# Nanobody variants against a DcrB-related protein

The target was a DcrB-related protein from Morganellaceae, possibly a single domain of it.

Target sequence: MSRDDKPADETFDDYVARQKQLLQRSLKDWQLLEEKPSVLGLDGIHGYLISSRYRPNKKQQVYQIQAVYPFSDTQTLIFTMSSPNAFNDEQWAWMNTLLLSFQPRG

Starting nanobody: QVQLVESGGGLVQPGGSLRLSCAASGFTFSSYDMTWVRQAPGKGPEWIAVISTEGYILRTDSTKGRFTISRDNAKNTLYLQMTSLKPEDTALYYCAKLRDGSLYPDYRGPGTQVTVSS

Predicted starting complex, target first:
Amino acid sequence: MSRDDKPADETFDDYVARQKQLLQRSLKDWQLLEEKPSVLGLDGIHGYLISSRYRPNKKQQVYQIQAVYPFSDTQTLIFTMSSPNAFNDEQWAWMNTLLLSFQPRG
Amino acid sequence: QVQLVESGGGLVQPGGSLRLSCAASGFTFSSYDMTWVRQAPGKGPEWIAVISTEGYILRTDSTKGRFTISRDNAKNTLYLQMTSLKPEDTALYYCAKLRDGSLYPDYRGPGTQVTVSS
Repeated sequence: MSRDDKPADETFDDYVARQKQLLQRSLKDWQLLEEKPSVLGLDGIHGYLISSRYRPNKKQQVYQIQAVYPFSDTQTLIFTMSSPNAFNDEQWAWMNTLLLSFQPRG
Repeated sequence: QVQLVESGGGLVQPGGSLRLSCAASGFTFSSYDMTWVRQAPGKGPEWIAVISTEGYILRTDSTKGRFTISRDNAKNTLYLQMTSLKPEDTALYYCAKLRDGSLYPDYRGPGTQVTVSS
């Protein structure tokens, strides 16, 4: 699983806010499109889906959905879907169905 | 009967590249989402990415975009293009067929070993 380190005394919500600020500063023309709650797996780990867009150069744009979940006090799980085009309902449904089926240990 | 056979692994130096292949038979390859998983010695399996029948990709950030999953439905083959390899990428890499609409694999291959060492 993709894991990112988080200070133990930082809340998950503050971690997410900090990561969005980092993306805003690091990626060209980064724009938050949508943020909504999400649940990972059958055990119901609560996190967020963060939809965004950025332009790595004048000819390209990248749409991303990042699904972010707390894994422990010091680690988060991050899943990413990327596309040159905005995501349609089928792509959102596909991703959500897969994340709901996720089993961290297997 | 379902068969998945990986190839393309081997010994490579840090910074190198490898392309893994997974040859599928015994099922309608184009009808199923496929995934790559790796397992390092003494560790549990680590999911890398899933590709849908239509080419949608869901990946983990652990590889930081260095690995690209792709499929060729005409050749019944799944690929993993690996670049900028690091010693931490040393693992057995295997492909798996997913059950419809889930991240739950029902068949996997025996895997191909990737060893990144100087």

The site combined a target strand (I78 to S82), a helical stretch carrying E90, W94, L98 and S101, the following loop and the N-terminus. The binder's CDR2 lay across strand and helix, CDR1 reached W94, CDR3 met the helix's end, and framework residues touched the strand and N-terminus. All structures and changes in binding were computed, not measured.

Each trial edited the current lead, initially the starting nanobody.

## 1. V50L+L103H

Binder V50 in CDR2 rested against target W94, while L103 in CDR3 touched target L98 and F102 and made a backbone hydrogen bond to S101. V50L+L103H was predicted to weaken binding greatly. No reliable pose emerged; crowding at W94 or a polar ring on a hydrophobic patch could have been responsible.

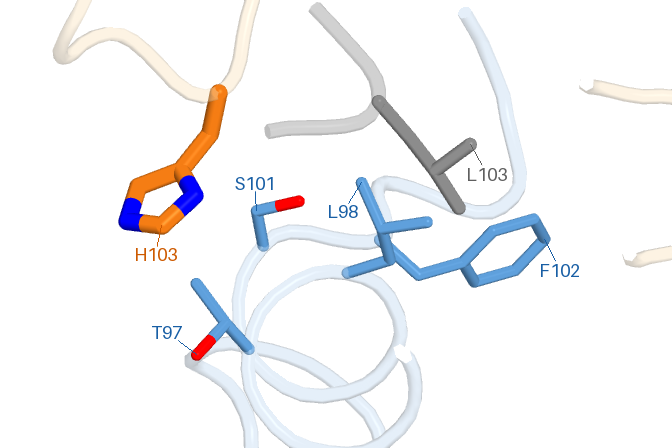
L103H overlaid on the lead's pose near target L98, S101 and F102, with the old side chain gray, the new one orange and target residues blue. Each close-up shows one of several predicted models, with close polar atoms joined by dashes; the discussion ignores those that don't recur across predictions.

## 2. Y56N+I57W

In CDR2, Y56 covered target M81, E90, Q91 and W94 and hydrogen-bonded to E90, whereas I57 only grazed the site. Predicted affinity for Y56N+I57W fell sharply. The variant could not be placed confidently, perhaps because asparagine covered too little surface or tryptophan lacked room.

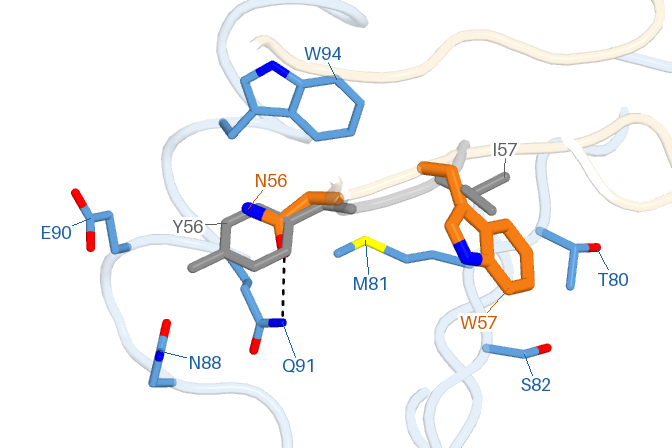
Y56N+I57W beside target T80, M81, S82, E90, Q91 and W94.

## 3. R59V

R59 in CDR2 lay against target T80, their backbones joined by a hydrogen bond. The modelled interface after R59V was plausibly far less stable. Its geometry was uncertain. Valine can make the same backbone bond, so arginine's length, charge or unbranched base probably mattered.

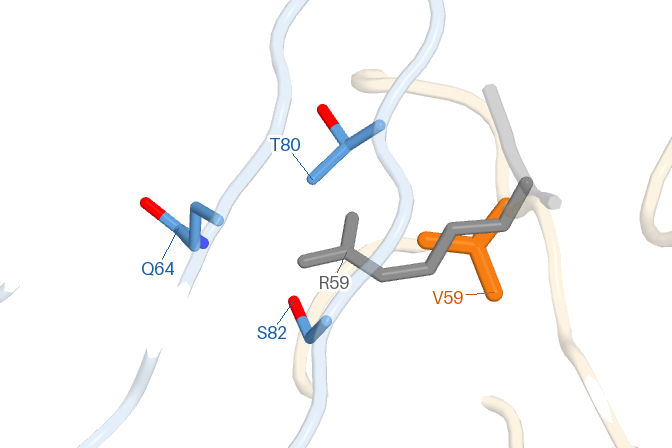
R59V overlaid on the lead's pose near target Q64, T80 and S82.

## 4. D33W+Y56S

D33 in CDR1 touched and hydrogen-bonded to target W94, which binder Y56 also contacted. D33W+Y56S was predicted to perform far worse than the current lead. No dependable pose was found. Both edits removed a hydrogen-bonding group and drastically changed side-chain size beside W94, so either could have been the cause.

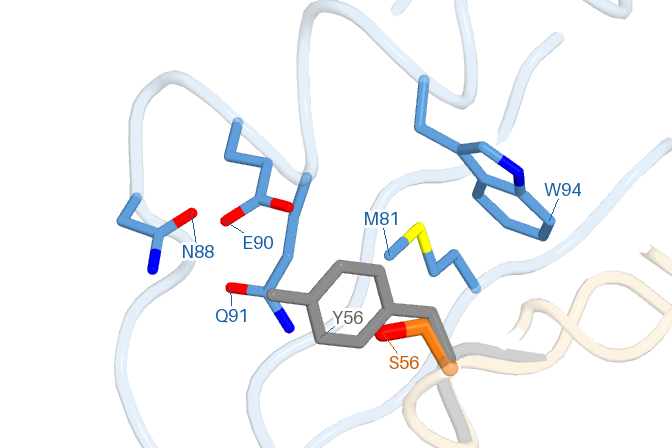
Y56S overlaid on the lead's pose near target M81, E90, Q91 and W94.

## 5. L58F

L58 in CDR2 sat between the target's strand (F79, T80, M81) and helix (W94, M95, L98). L58F greatly weakened predicted binding and left the pose unresolved. Phenylalanine is also hydrophobic, which suggested that this spot depended on leucine's shape.

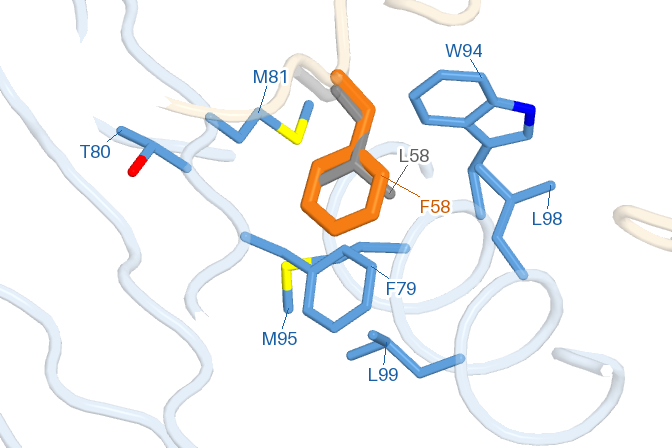
L58F among target F79, T80, M81, W94, M95 and L98.

## 6. D33Y

D33Y replaced the binder aspartate that hydrogen-bonded to target W94. Predicted affinity dropped steeply, with no trustworthy pose. A short carboxylate is well suited to accept a bond from tryptophan's ring NH, and tyrosine was probably too large to reproduce that arrangement.

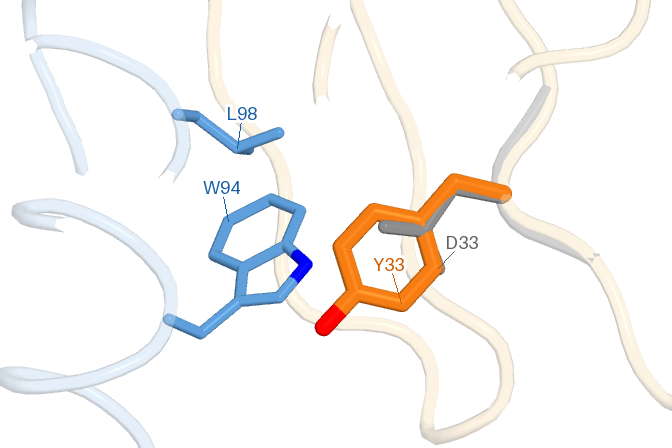
D33Y overlaid on the lead's pose near target W94 and L98.

## 7. S52A+Y56W

In CDR2, S52 touched target W94, and Y56 spanned target M81, E90, Q91 and W94. After S52A+Y56W, the computed interface was plausibly much less stable. No clear pose emerged, and this pair alone could not distinguish losing serine's hydroxyl from enlarging the ring.

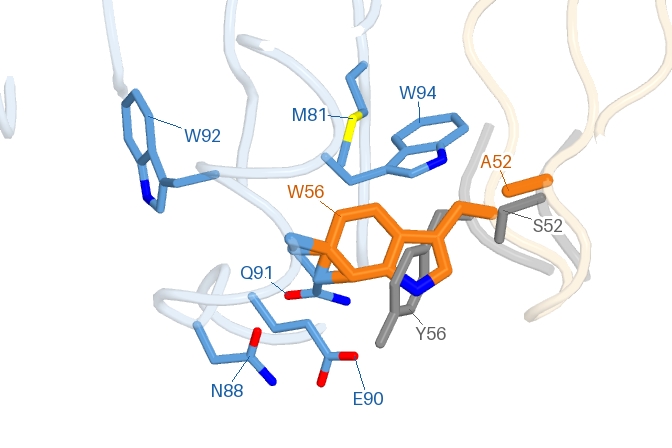
S52A+Y56W beside target M81, E90, Q91 and W94.

## 8. Y56W+D100K

Binder Y56 hydrogen-bonded to target E90 at the edge of its contact patch, while D100 in CDR3 had no steady target contact. Y56W+D100K was predicted to perform far better than the current lead, and both edits were carried forward.

W56 still covered target M81, E90, Q91 and W94, without the hydrogen bond, and K100 made no steady contact. Binder E54 no longer sat close to the like-charged target E90. A broader ring and reduced repulsion may both have helped, but neither edit was tested alone.

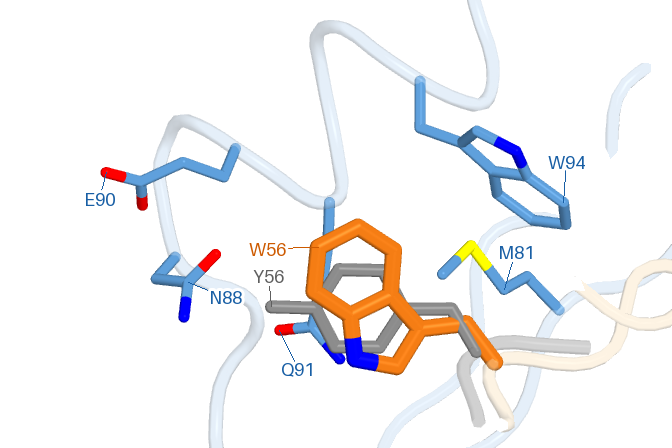
Y56W beside target M81, E90, Q91 and W94.

## 9. D33L+L103K

Binder D33 still hydrogen-bonded to target W94, and binder L103 leaned on target L98 and F102. D33L+L103K was predicted to weaken binding severely. The pose was unreliable. Leucine's side chain cannot hydrogen-bond and lysine brought charge to a hydrophobic patch, so either edit could have hurt.

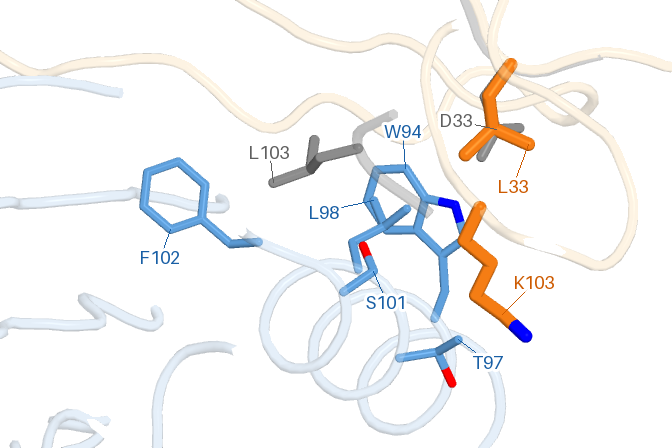
D33L+L103K overlaid on the lead's pose near target W94, L98, S101 and F102.

## 10. S52A

S52A removed only the hydroxyl from a binder residue touching target W94. Predicted affinity fell sharply, and no convincing pose remained. This edit could therefore have accounted for trial 7. The contacts did not explain so large a loss; the hydroxyl may have supported the shape of CDR2.

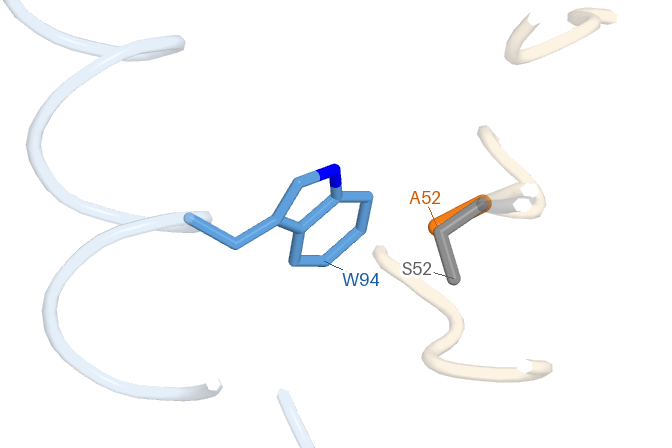
S52A overlaid on the lead's pose near target W94.

## 11. D33V+V50I

Binder D33 and V50 met target W94 through a hydrogen bond and a hydrophobic contact, respectively. The modelled interface after D33V+V50I was plausibly far less stable, with no settled geometry. Losing the carboxylate was a likely cause, consistent with the earlier D33 variants, though isoleucine's bulk may have contributed.

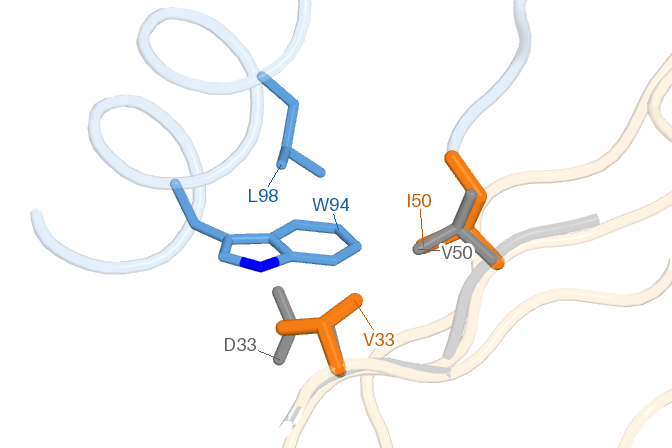
D33V+V50I overlaid on the lead's pose near target W94 and L98.

## 12. S52A+S102N

Binder S52 contacted target W94, while S102 in CDR3 only brushed target L98 and S101. S52A+S102N was predicted to perform much worse than the current lead and could not be placed reliably. S52A had been comparably damaging alone, so little could be concluded about S102N beyond its failure to compensate.

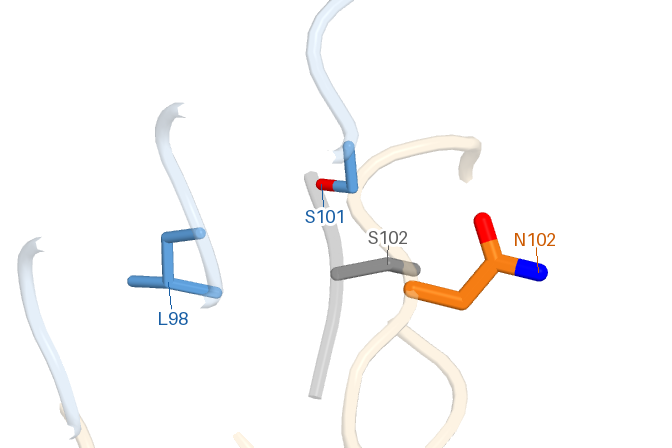
S102N overlaid on the lead's pose near target L98 and S101.

## 13. L103I

Binder L103 touched target L98 and F102 and made a backbone hydrogen bond to S101. L103I strengthened predicted binding and joined Y56W+D100K in the current lead.

I103 kept the bond to S101 and the F102 contact but no longer rested on L98, so added contacts did not explain the gain. Isoleucine branches closer to the backbone and may have steadied CDR3 while remaining hydrophobic.

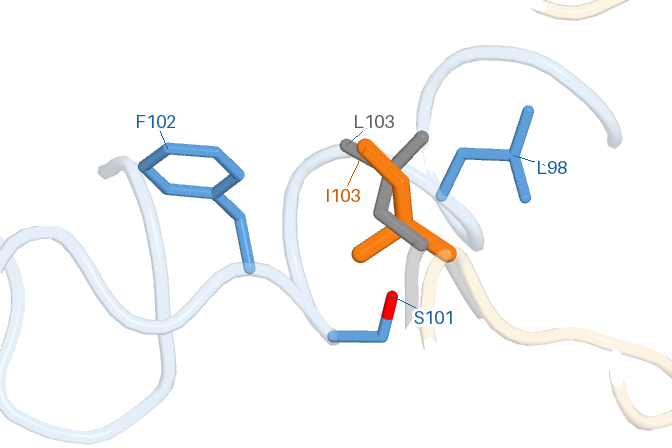
L103I beside target L98, S101 and F102.

## 14. I51L+S102D

I51 in CDR2 grazed target W94, and binder S102 lightly met target L98 and S101. Predicted affinity for I51L+S102D went far down. With no credible pose, the cause stayed open: leucine may have disturbed the base of CDR2, or aspartate may have put charge too near L98.

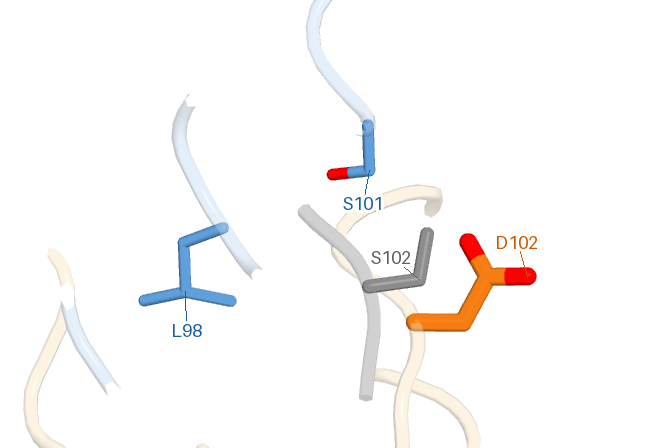
S102D overlaid on the lead's pose near target L98 and S101.

## 15. L58V

Binder L58 now nestled against target F79, W94, M95 and L98. After L58V, the computed interface was plausibly much less stable, and its pose was uncertain. Valine was probably too short to bridge strand and helix. Together with L58F, this suggested a close fit around leucine.

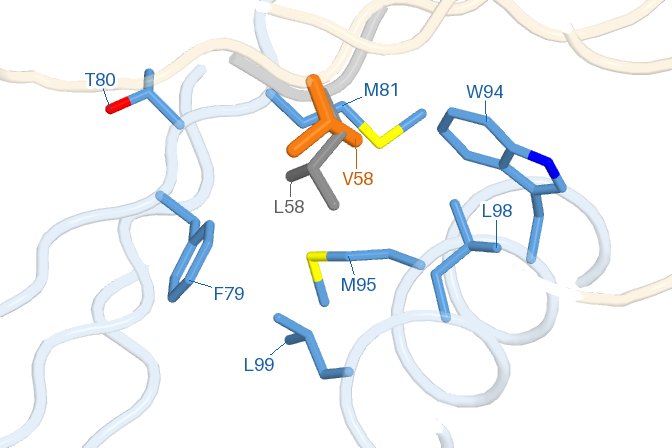
L58V overlaid on the lead's pose near target F79, W94, M95 and L98.

## 16. I57V+G101A

Binder I57 skimmed target T80, M81, S82 and W94, and G101 in CDR3 skimmed target T97, L98 and S101. I57V+G101A was predicted to perform worse than the current lead. V57 kept the same light contacts, while A101 lost the one with L98. These small differences explained little, though alanine may have restricted a turn that glycine allowed.

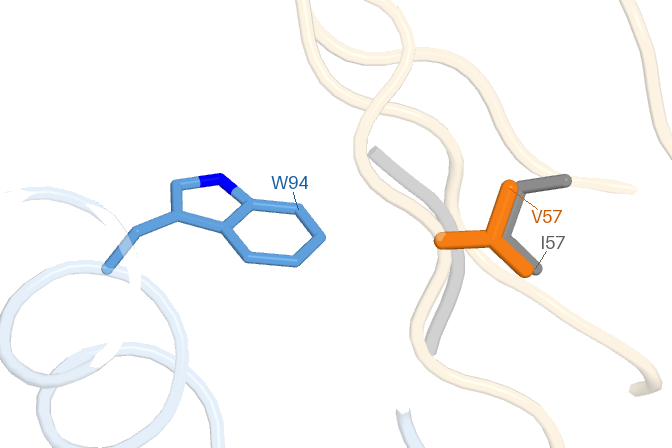
I57V beside target W94.

## 17. G101F+S102G

Binder G101 and S102 both lightly touched target L98 and S101, with G101 also near T97. G101F+S102G was predicted to weaken binding greatly, leaving no dependable pose. The ring may have crowded the helix, or moving the glycine may have reshaped CDR3.

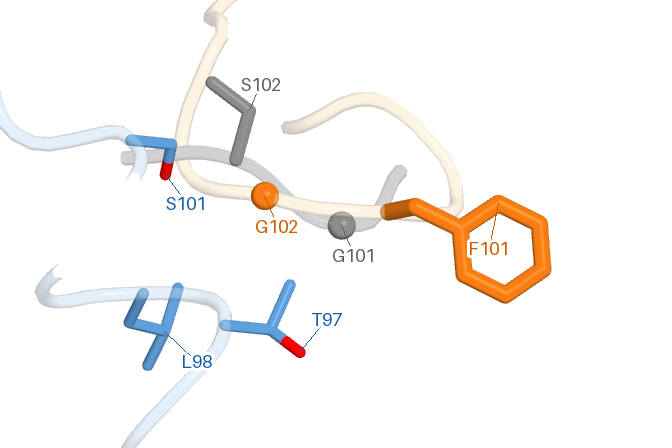
G101F+S102G beside target T97, L98 and S101.

## 18. W56E+G101F

Binder W56 covered target M81, E90, Q91 and W94, while binder G101 brushed the helix farther along. Predicted affinity for W56E+G101F dropped steeply, and the pose was unresolved. Glutamate likely gave up ring packing and repelled target E90, but G101F could also have been responsible.

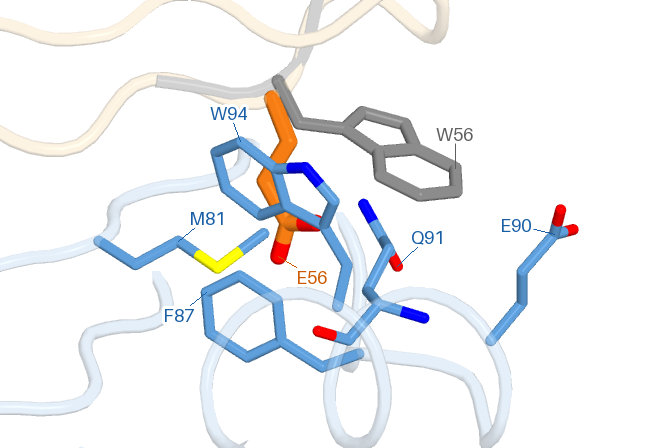
W56E overlaid on the lead's pose near target M81, E90, Q91 and W94.

## 19. W56F+I103F

Binder W56 linked target M81 to the helix, and binder I103 engaged target S101 and F102. The modelled interface after W56F+I103F was plausibly far less stable.

F56 retained target E90, Q91 and W94 but lost M81. F103 kept the old contacts and added target L98. Elsewhere, binder L58 lost its packing against target L98, as did binder Y104 against target Q103. The smaller ring at 56 may have fallen short of the strand, or the larger residue at 103 may have displaced its neighbours.

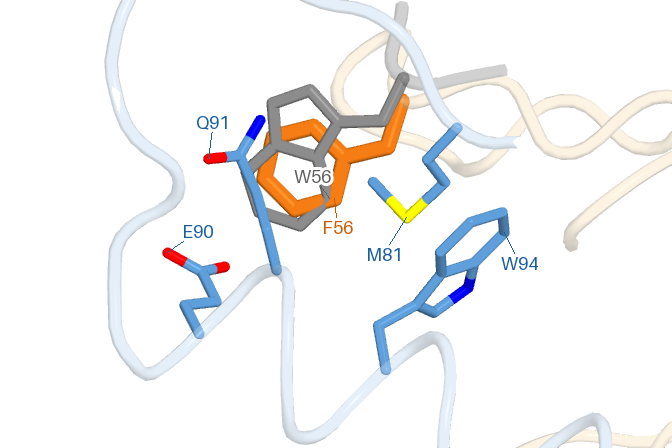
W56F beside target M81, E90, Q91 and W94.

## The best design and what the target wants

The best design carried Y56W+D100K+L103I and was predicted to bind far better than the start, with moderate confidence in its modelled interface.

Final nanobody: QVQLVESGGGLVQPGGSLRLSCAASGFTFSSYDMTWVRQAPGKGPEWIAVISTEGWILRTDSTKGRFTISRDNAKNTLYLQMTSLKPEDTALYYCAKLRKGSIYPDYRGPGTQVTVSS

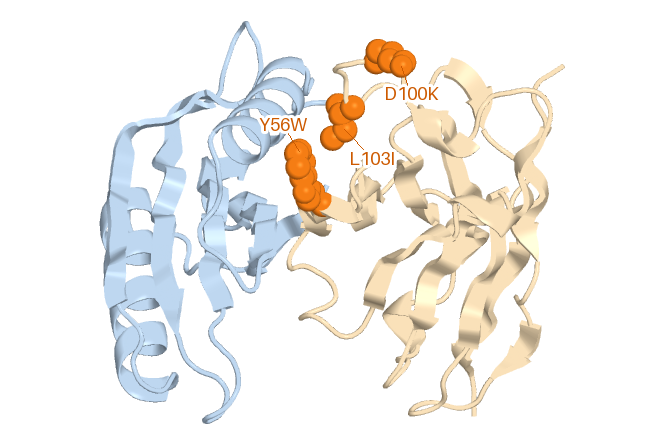
The final complex, with the target pale blue, the binder pale orange and the side chains changed by Y56W+D100K+L103I as orange spheres.

The predictions favored a binder that surrounded target W94 with a short hydrogen-bond acceptor at D33, small residues at V50 and S52, a broad aromatic ring at W56 and a closely fitting leucine at 58. Single edits supported keeping D33, S52, L58 and R59, whereas the evidence for V50, W56 and K100 came from paired edits.

Along the strand, the favored model paired the backbones of binder R59 and D61 with target T80 and I78. Framework W47 and T60 contacted target F79, and binder K64 formed a salt bridge with target D4, although no framework position was varied. In CDR3, the predictions favored a branched aliphatic residue, I103, against target F102, with binder Y104 hydrogen-bonding to target S101 and Q103.

They argued against replacing binder D33 with bulky or hydrophobic residues, removing the S52 hydroxyl, resizing L58 or shortening R59 to valine. More tentatively, since these edits came in pairs, they disfavored smaller or acidic residues at binder position 56, added bulk at 101, and polar, charged or aromatic residues at 103.